Q: The target is the CRISPR type III-B/RAMP module-associated protein Cmr5, from Cyanophyceae.

Target sequence: MTVQVFDPRALAEPVYDTLSKLRQEYDKALANNIINKEQRDSHLKEQKNQAVELYTYLATWGLMRLKAEELALNKKNLNSNSSIKERVETSQYGKLEVVREFFECLKKLIPDSENKLELRNLSKMDVDEYLGIMGLGLAIAQEFSFWATAIYYDIKGDE

Starting binder: SIREFIRRAIAYLDDVEQNLQTMGEESIKFFQRPFDPIANVAAQEAPEARETVEELKRMIASGDRDLQREAIRRLMEIFRRVLQ

Computed backbone of the complex, before any changes:
């Protein structure tokens, strides 16, 4: 059995594409007058702040706490099929989008991942498997922080 | 921090520059997409270089690998000056 050595450069394209698409949806909505500039900027600020904070959050609190945060952020049960206006009007939804995309990237690296990353399964997981998944998560989070800085260059973050 | 971003940006650009002549077409097309966002950070951090950054973006878009290598080198120089 070969231990999968993950090349960080292999993460660059998926993470860049994910964040670029998240931003583009709201840029298009502004261009089409569905939302105004203040709404777009506020929402993108949520996305940027979450993306640049992911590594520190994960290193400090772990995957279980981040998964719990994902559940707590989902106050109105919105998703990508919800209207753009509803998404920008819902506080912290931009952060939820980034956390969701983080877990989607992580799922792609883990066999049979759909149930493993649920909160109750993380709590019962073998410690060596949990720590391995944490390592993958930290690598993904570093890429989120880097690409978010570039993609959201024009959006003022909190730090 | 922005300084950490710049250090990583220099490392990324250096890696691309070293491999540019042997990269396949799909790898080149991927690299072209994030160049402009990275370069925009340089223009923010070094406003005096703003017109230069726009020239570098055009050099990348040209598809000429010698011009692309030069654009990468010059962007790294801008970032290195910001770190000083």
């Amino acid at each position: 059995m070969t231990v999968q050595v993950f090349d960080p450069r292999a993460l660059a394209e998926p993470v860049y594409d994910t964040l670029s698409k998240l931003r583009q949806e709201y840029d298009k909505a502004l261009a089409n007058n569905i939302i105004n500039k203040e709404q777009r900027d506020s929402h993108l600020k949520e996305q940027k702040n979450q993306a640049v904070e992911l590594y520190t959050y994960l290193a400090t609190w772990g995957l279980m706490r981040l998964k719990a945060e994902e559940l707590a952020l989902n106050k109105k049960n919105l998703n990508s099929n919800s209207s753009i206006k509803e998404r920008v009007e819902t506080s912290q939804y931009g952060k939820l989008e980034v956390v969701r995309e983080f877990f989607e990237c992580l799922k792609k690296l883990i066999p049979d991942s759909e149930n493993k990353l649920e909160l109750r399964n993380l709590s019962k997981m073998d410690v060596d498997e949990y720590l391995g998944i944490m390592g993958l998560g930290l690598a993904i989070a570093q890429e989120f922080s880097f690409w978010a800085t570039a993609i959201y260059y024009d959006i003022k973050g909190d730090e | 921090s922005i300084r950490e971003f710049i250090r990583r940006a220099i490392a990324y650009l250096d890696d691309v520059e070293q491999n540019l002549q042997t990269m396949g077409e799909e790898s080149i097309k991927f690299f072209q997409r994030p160049f402009d966002p990275i370069a925009n950070v340089a223009a923010q951090e070094a406003p005096e270089a703003r017109e230069t950054v726009e020239e570098l973006k055009r050099m990348i878009a040209s598809g000429d690998r010698d011009l692309q290598r030069e654009a990468i080198r010059r962007l790294m120089e801008i970032f290195r000056r910001v770190l000083q």

A: All structures and effects on binding described here are computed, not measured.

Q: The first round changes the binder from R to N at position 8 and F to I at position 30. How does it fare?

A: It ranks far lower than the start, which remains the baseline. On the binder's first helix, N8 still lies against target F146 but loses arginine's salt bridge to target E143 and hydrogen bond to the Q142 backbone. On the second helix, I30 touches target R9 and E13, whereas phenylalanine covers A12, E13 and Y16. Either change could be responsible.

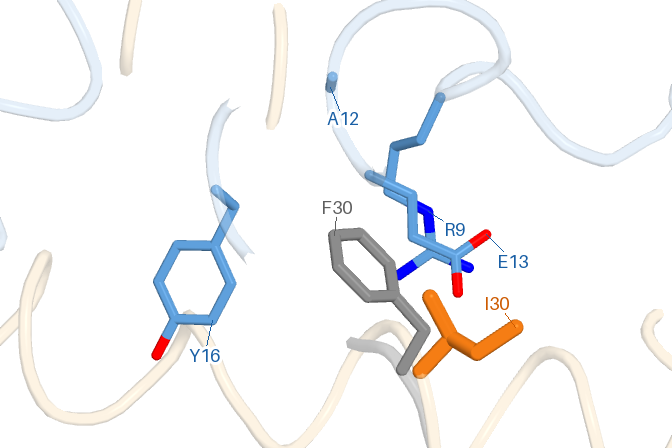
F to I at position 30, with the old side chain gray, the new one orange, and target R9, A12, E13 and Y16 blue. In every panel, a dashed line is a polar contact in that particular model; the text counts only contacts that most of the models share.

Q: What about I to T at position 2 with F to H at position 30?

A: The calculation strongly disfavors the pair. Binder I2, in the first helix, only grazes target T149, and threonine has no lasting contact. H30 hydrogen bonds to target E13 but leaves A12 and Y16, so the polar contact may not repay the lost packing.

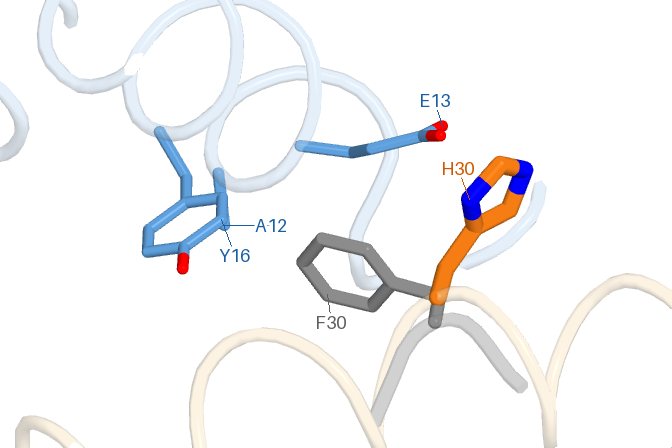
F to H at position 30, beside target A12, E13 and Y16.

Q: And Y to F at position 12 with Q to R at position 44?

A: This is expected to enhance affinity, and it becomes the baseline. F12, in the first helix, rests on target W147 as tyrosine does, so that contact needs no hydroxyl. R44, in the second, keeps glutamine's hydrogen bond to the target's Y153 backbone, despite bringing positive charge near target K48. Binder V41 also gains contact with target A150. Neither change can be credited alone.

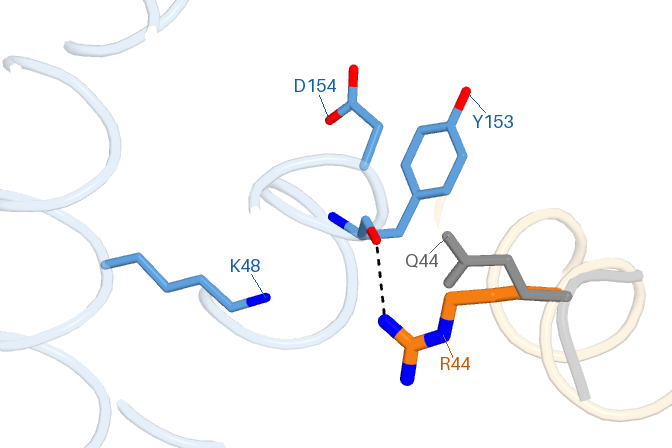
Q to R at position 44, near target K48, Y153 and D154.

Q: How do R to Q at position 8 and F to N at position 30 compare with that baseline?

A: They rank far lower. Binder Q8 stays against target F146, but its neutral amide cannot form the salt bridge to E143, and the bond to the Q142 backbone goes too. Binder N30 merely brushes target E13, replacing little of the ring's packing.

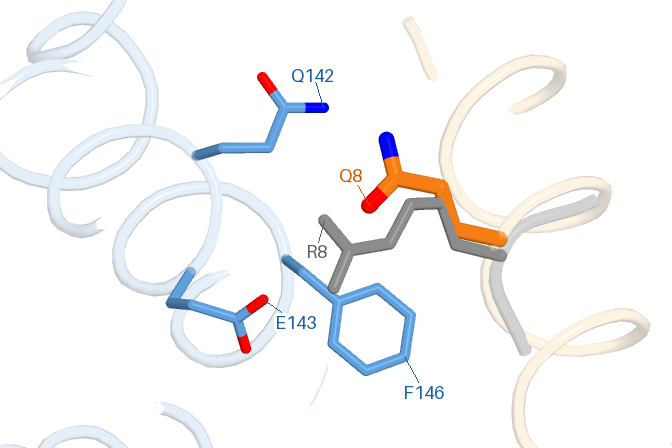
R to Q at position 8, with target Q142, E143 and F146.

Q: What happens with F to E at position 5 and R to N at position 44?

A: Affinity is expected to fall sharply. No reliable bound arrangement emerges, so the new contacts are unknown. In the baseline, F5 of the binder's first helix sits against target F146, T149 and A150, a largely nonpolar patch that probably suits a carboxylate poorly. Replacing binder R44 may also cost the bond to target Y153.

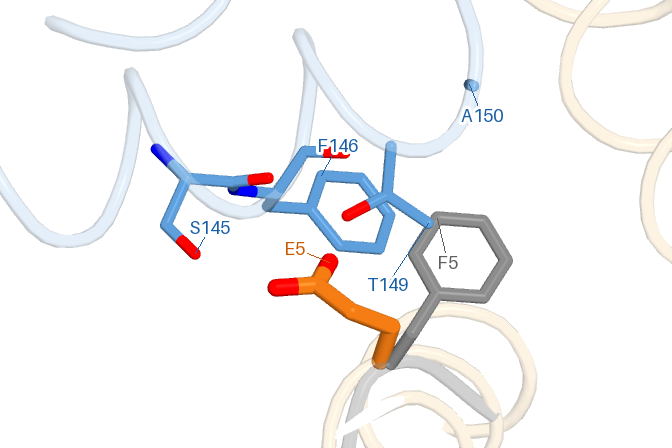
F to E at position 5, overlaid on the earlier design's pose beside target S145, F146, T149 and A150.

Q: What of D to A at position 15 and F to A at position 30?

A: This round is heavily disfavored. Binder position 15, in the first helix, trades a marginal contact with target R9 for one with target F6. A30 has no steady contact, so losing the packing on target A12, E13 and Y16 seems the likelier cost.

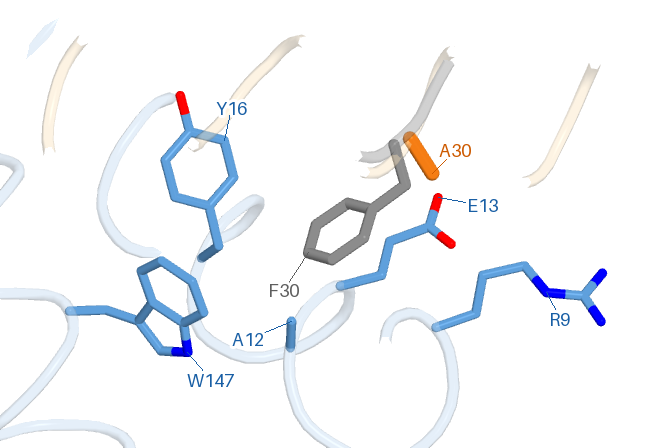
F to A at position 30, with target R9, A12, E13, Y16 and W147.

Q: Suppose the changes are R to H at position 33 and R to K at position 44?

A: The design ranks lower. H33, in the binder's second helix, keeps a backbone hydrogen bond to target Y16 and leans against that residue, but lacks arginine's salt bridges to E13 and D17. Binder K44 preserves the bond to target Y153, which suggests that the shorter, mostly neutral histidine is the larger disturbance.

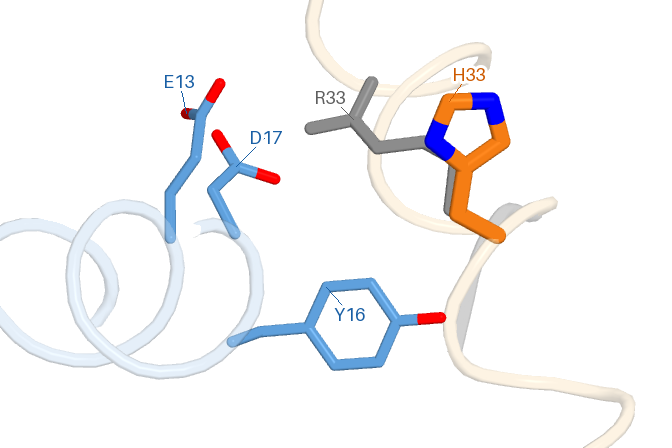
R to H at position 33, near target E13, Y16 and D17.

Q: Where do P to D at position 34 and N to Y at position 40 land?

A: They rank far below the baseline, with no dependable model of the complex. Both positions are in the binder's second helix, where P34 normally meets target Y16 and W147, and N40 meets Y153. A charge against those first two rings could be costly, as could tyrosine's extra bulk.

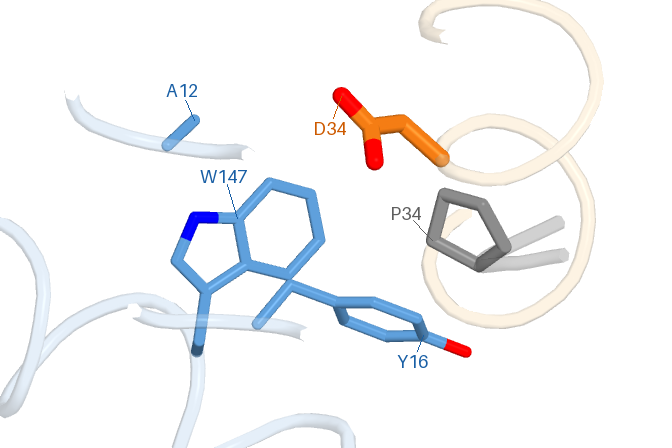
P to D at position 34, with target A12, Y16 and W147.

Q: How about R to E at position 8 and F to E at position 12?

A: These are expected to reduce affinity greatly. The binder cannot be placed with confidence, but the old contacts suggest reasons. Binder E8 would put a negative charge by target E143, and binder E12 would offer a carboxylate where a ring rests on target W147.

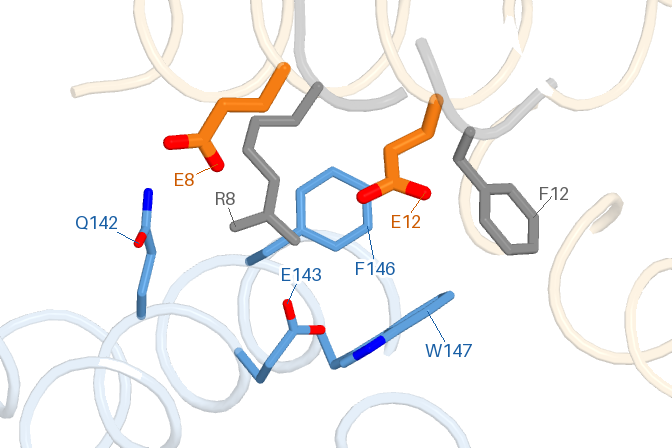
R to E at position 8 and F to E at position 12, with target Q142, E143, F146 and W147.

Q: And D to S at position 15 with R to L at position 44?

A: The calculation disfavors them. Binder S15 loses an already faint contact with target R9. L44 lies against target Y153, but its hydrocarbon side chain cannot hydrogen bond to the backbone there. Either difference might contribute.

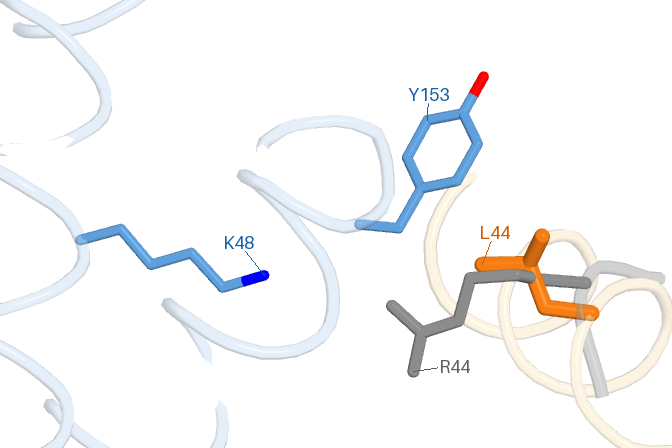
R to L at position 44, beside target K48 and Y153.

Q: What comes of F to K at position 30 and P to A at position 34?

A: Together they are expected to reduce affinity. Binder K30 forms a salt bridge with target E13 but gives up A12 and Y16. A34 keeps target W147 while losing Y16, and binder F12 comes away from W147. Thinner packing on the target's aromatic residues may outweigh the new charge pair.

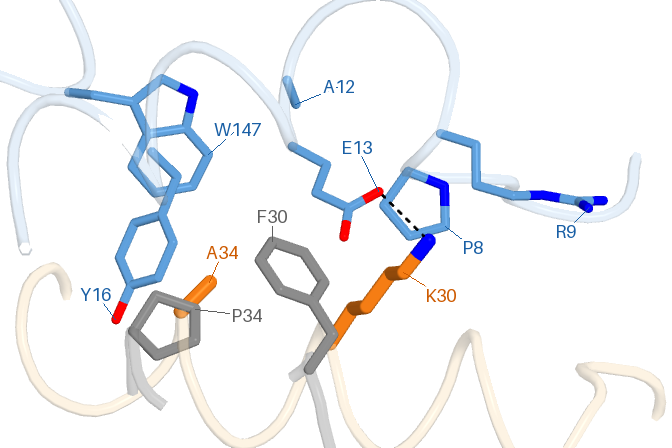
F to K at position 30 and P to A at position 34, with target A12, E13, Y16 and W147.

Q: How does the binder take D to E at position 15 and F to Y at position 30?

A: It ranks lower. Binder E15 finds no stable partner. Y30 touches target R9 and E13 and hydrogen bonds to the E13 backbone, but no longer covers A12 or Y16. Accommodating the hydroxyl may move the ring, showing how even a conservative change can rearrange contacts.

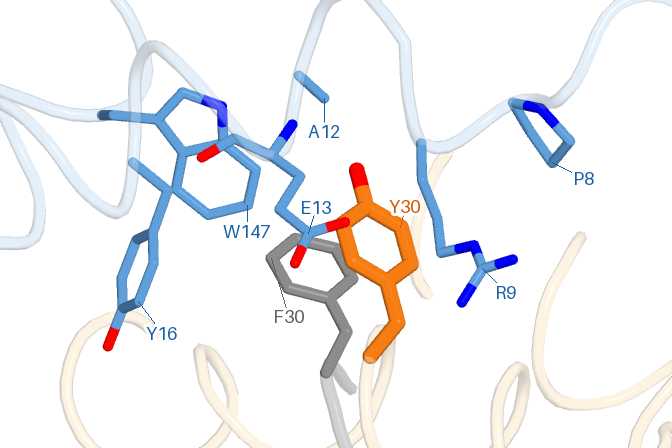
F to Y at position 30, near target R9, A12, E13 and Y16.

Q: What about I to R at position 38 and N to H at position 40?

A: That pair is strongly disfavored and yields no trustworthy pose. In the baseline, I38 on the binder's second helix presses against target W147, and N40 against Y153. A long, charged arginine plausibly disrupts the hydrophobic contact, though histidine's part cannot be separated.

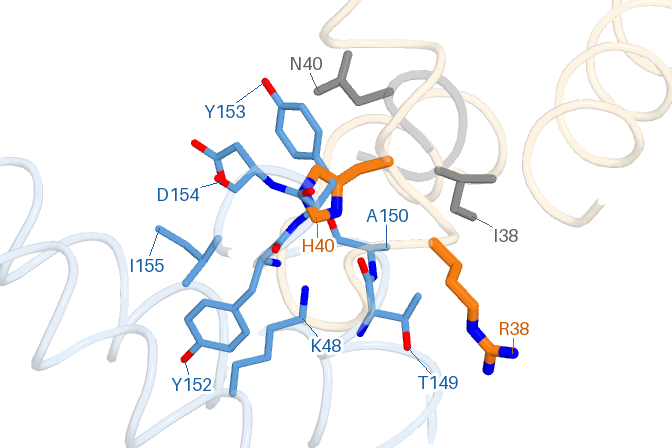
I to R at position 38 and N to H at position 40, overlaid on the earlier design's pose near target T149, A150 and Y153.

Q: What is the result of A to L at position 9 with P to N at position 37?

A: It ranks far lower, and the binder's placement is uncertain. In the baseline, binder A9 on the first helix meets target F146, while P37 on the second meets Y16 and A150. Leucine may be too large for alanine's space, but this round alone cannot assign the blame.

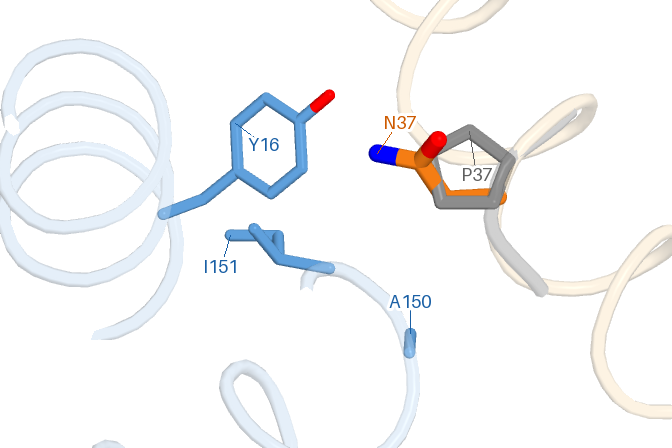
P to N at position 37, overlaid on the earlier design's pose with target Y16, A150 and I151.

Q: And F to V at position 30 with P to N at position 37?

A: The calculation favors this pair, making it the new baseline. Binder N37 retains target Y16 and A150, adds I151, and hydrogen bonds to Y16, which proline's side chain cannot do. V30 touches only target R9. Elsewhere, binder D15 and N19 gain contact with target F6, and R33 exchanges its salt bridges for a hydrogen bond to target S20.

Neither the ring at position 30 nor those bridges is therefore indispensable. N37 may be compensating, and its acceptance here points toward leucine as the previous round's problem.

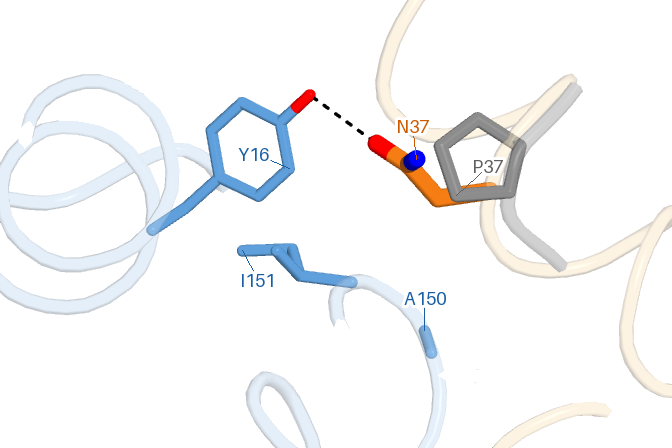
P to N at position 37, beside target Y16, A150 and I151.

Q: From there, what do N to E at position 19 and V to K at position 30 do?

A: They are expected to enhance affinity, and both join the baseline. Binder position 19, in the first helix, moves from touching target F6 to packing against and forming a salt bridge with target R9. Position 30 leaves R9 for a salt bridge with target E13. The binder shifts, and its D15 loses target F6. Matching both target charges plausibly helps, although neither change is isolated.

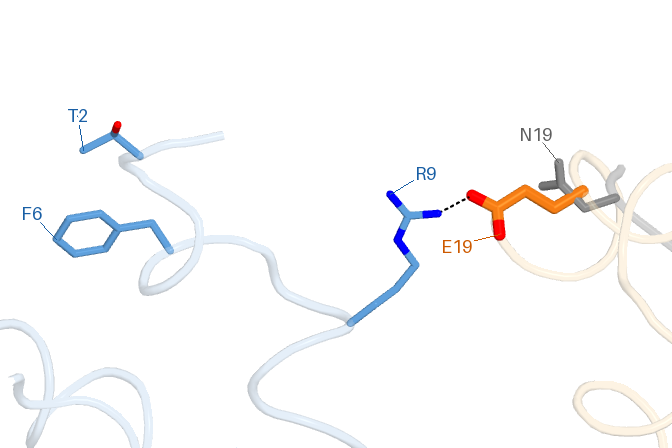
N to E at position 19, with target T2, F6 and R9.

Q: How do N to D at position 37 and R to S at position 44 fare?

A: They rank about level with the baseline, which stays in place. Binder D37, similar in shape to asparagine, keeps the hydrogen bond to target Y16 and the packing on Y16, A150 and I151. S44 scarcely reaches target Y153, giving up the backbone bond but also removing the like charge near K48. Those effects might offset each other.

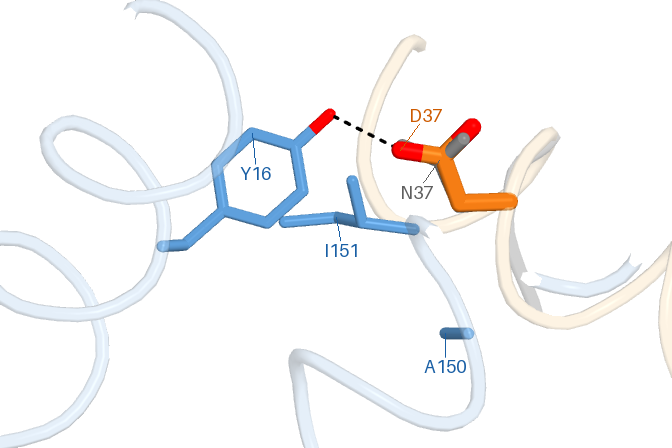
N to D at position 37, with target Y16, A150 and I151.

Q: Which design ranks highest overall?

A: The binder carrying F12, E19, K30, N37 and R44 ranks far higher than the start, and its interface is predicted with confidence.

Final binder: SIREFIRRAIAFLDDVEQELQTMGEESIKKFQRPFDNIANVAAREAPEARETVEELKRMIASGDRDLQREAIRRLMEIFRRVLQ

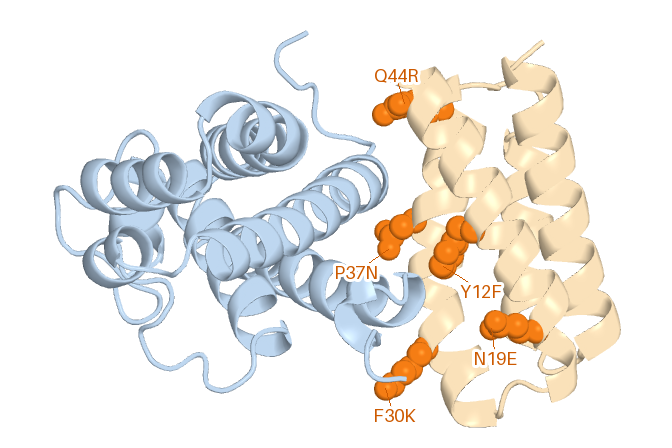
The whole final complex, with the target pale blue, the binder pale orange, and side chains that differ from the start as orange spheres.

Q: What does this target want from a binder?

A: The predictions favor a nonpolar core, with binder F5, A9, F12, P34, I38 and V41 covering target Y16, F146, W147, T149 and A150. That means aromatic rings at positions 5 and 12, probably a small residue at 9, and compact hydrophobic side chains at 34, 38 and 41. Position 37 suits asparagine or aspartate, which can both pack and hydrogen bond to target Y16.

Around that core, they favor complementary charges: binder R8 with target E143, E19 with target R9, and K30 with target E13. Binder R33 bonds to target S20, while N40 and R44 meet target Y153. The preferences at positions 30 and 44 appear to depend on the accompanying changes.

The calculation disfavors designs that put charge at binder positions 5, 12, 34 or 38, enlarge position 9, or give up R8. Because every round pairs changes, these preferences remain inferences from combinations.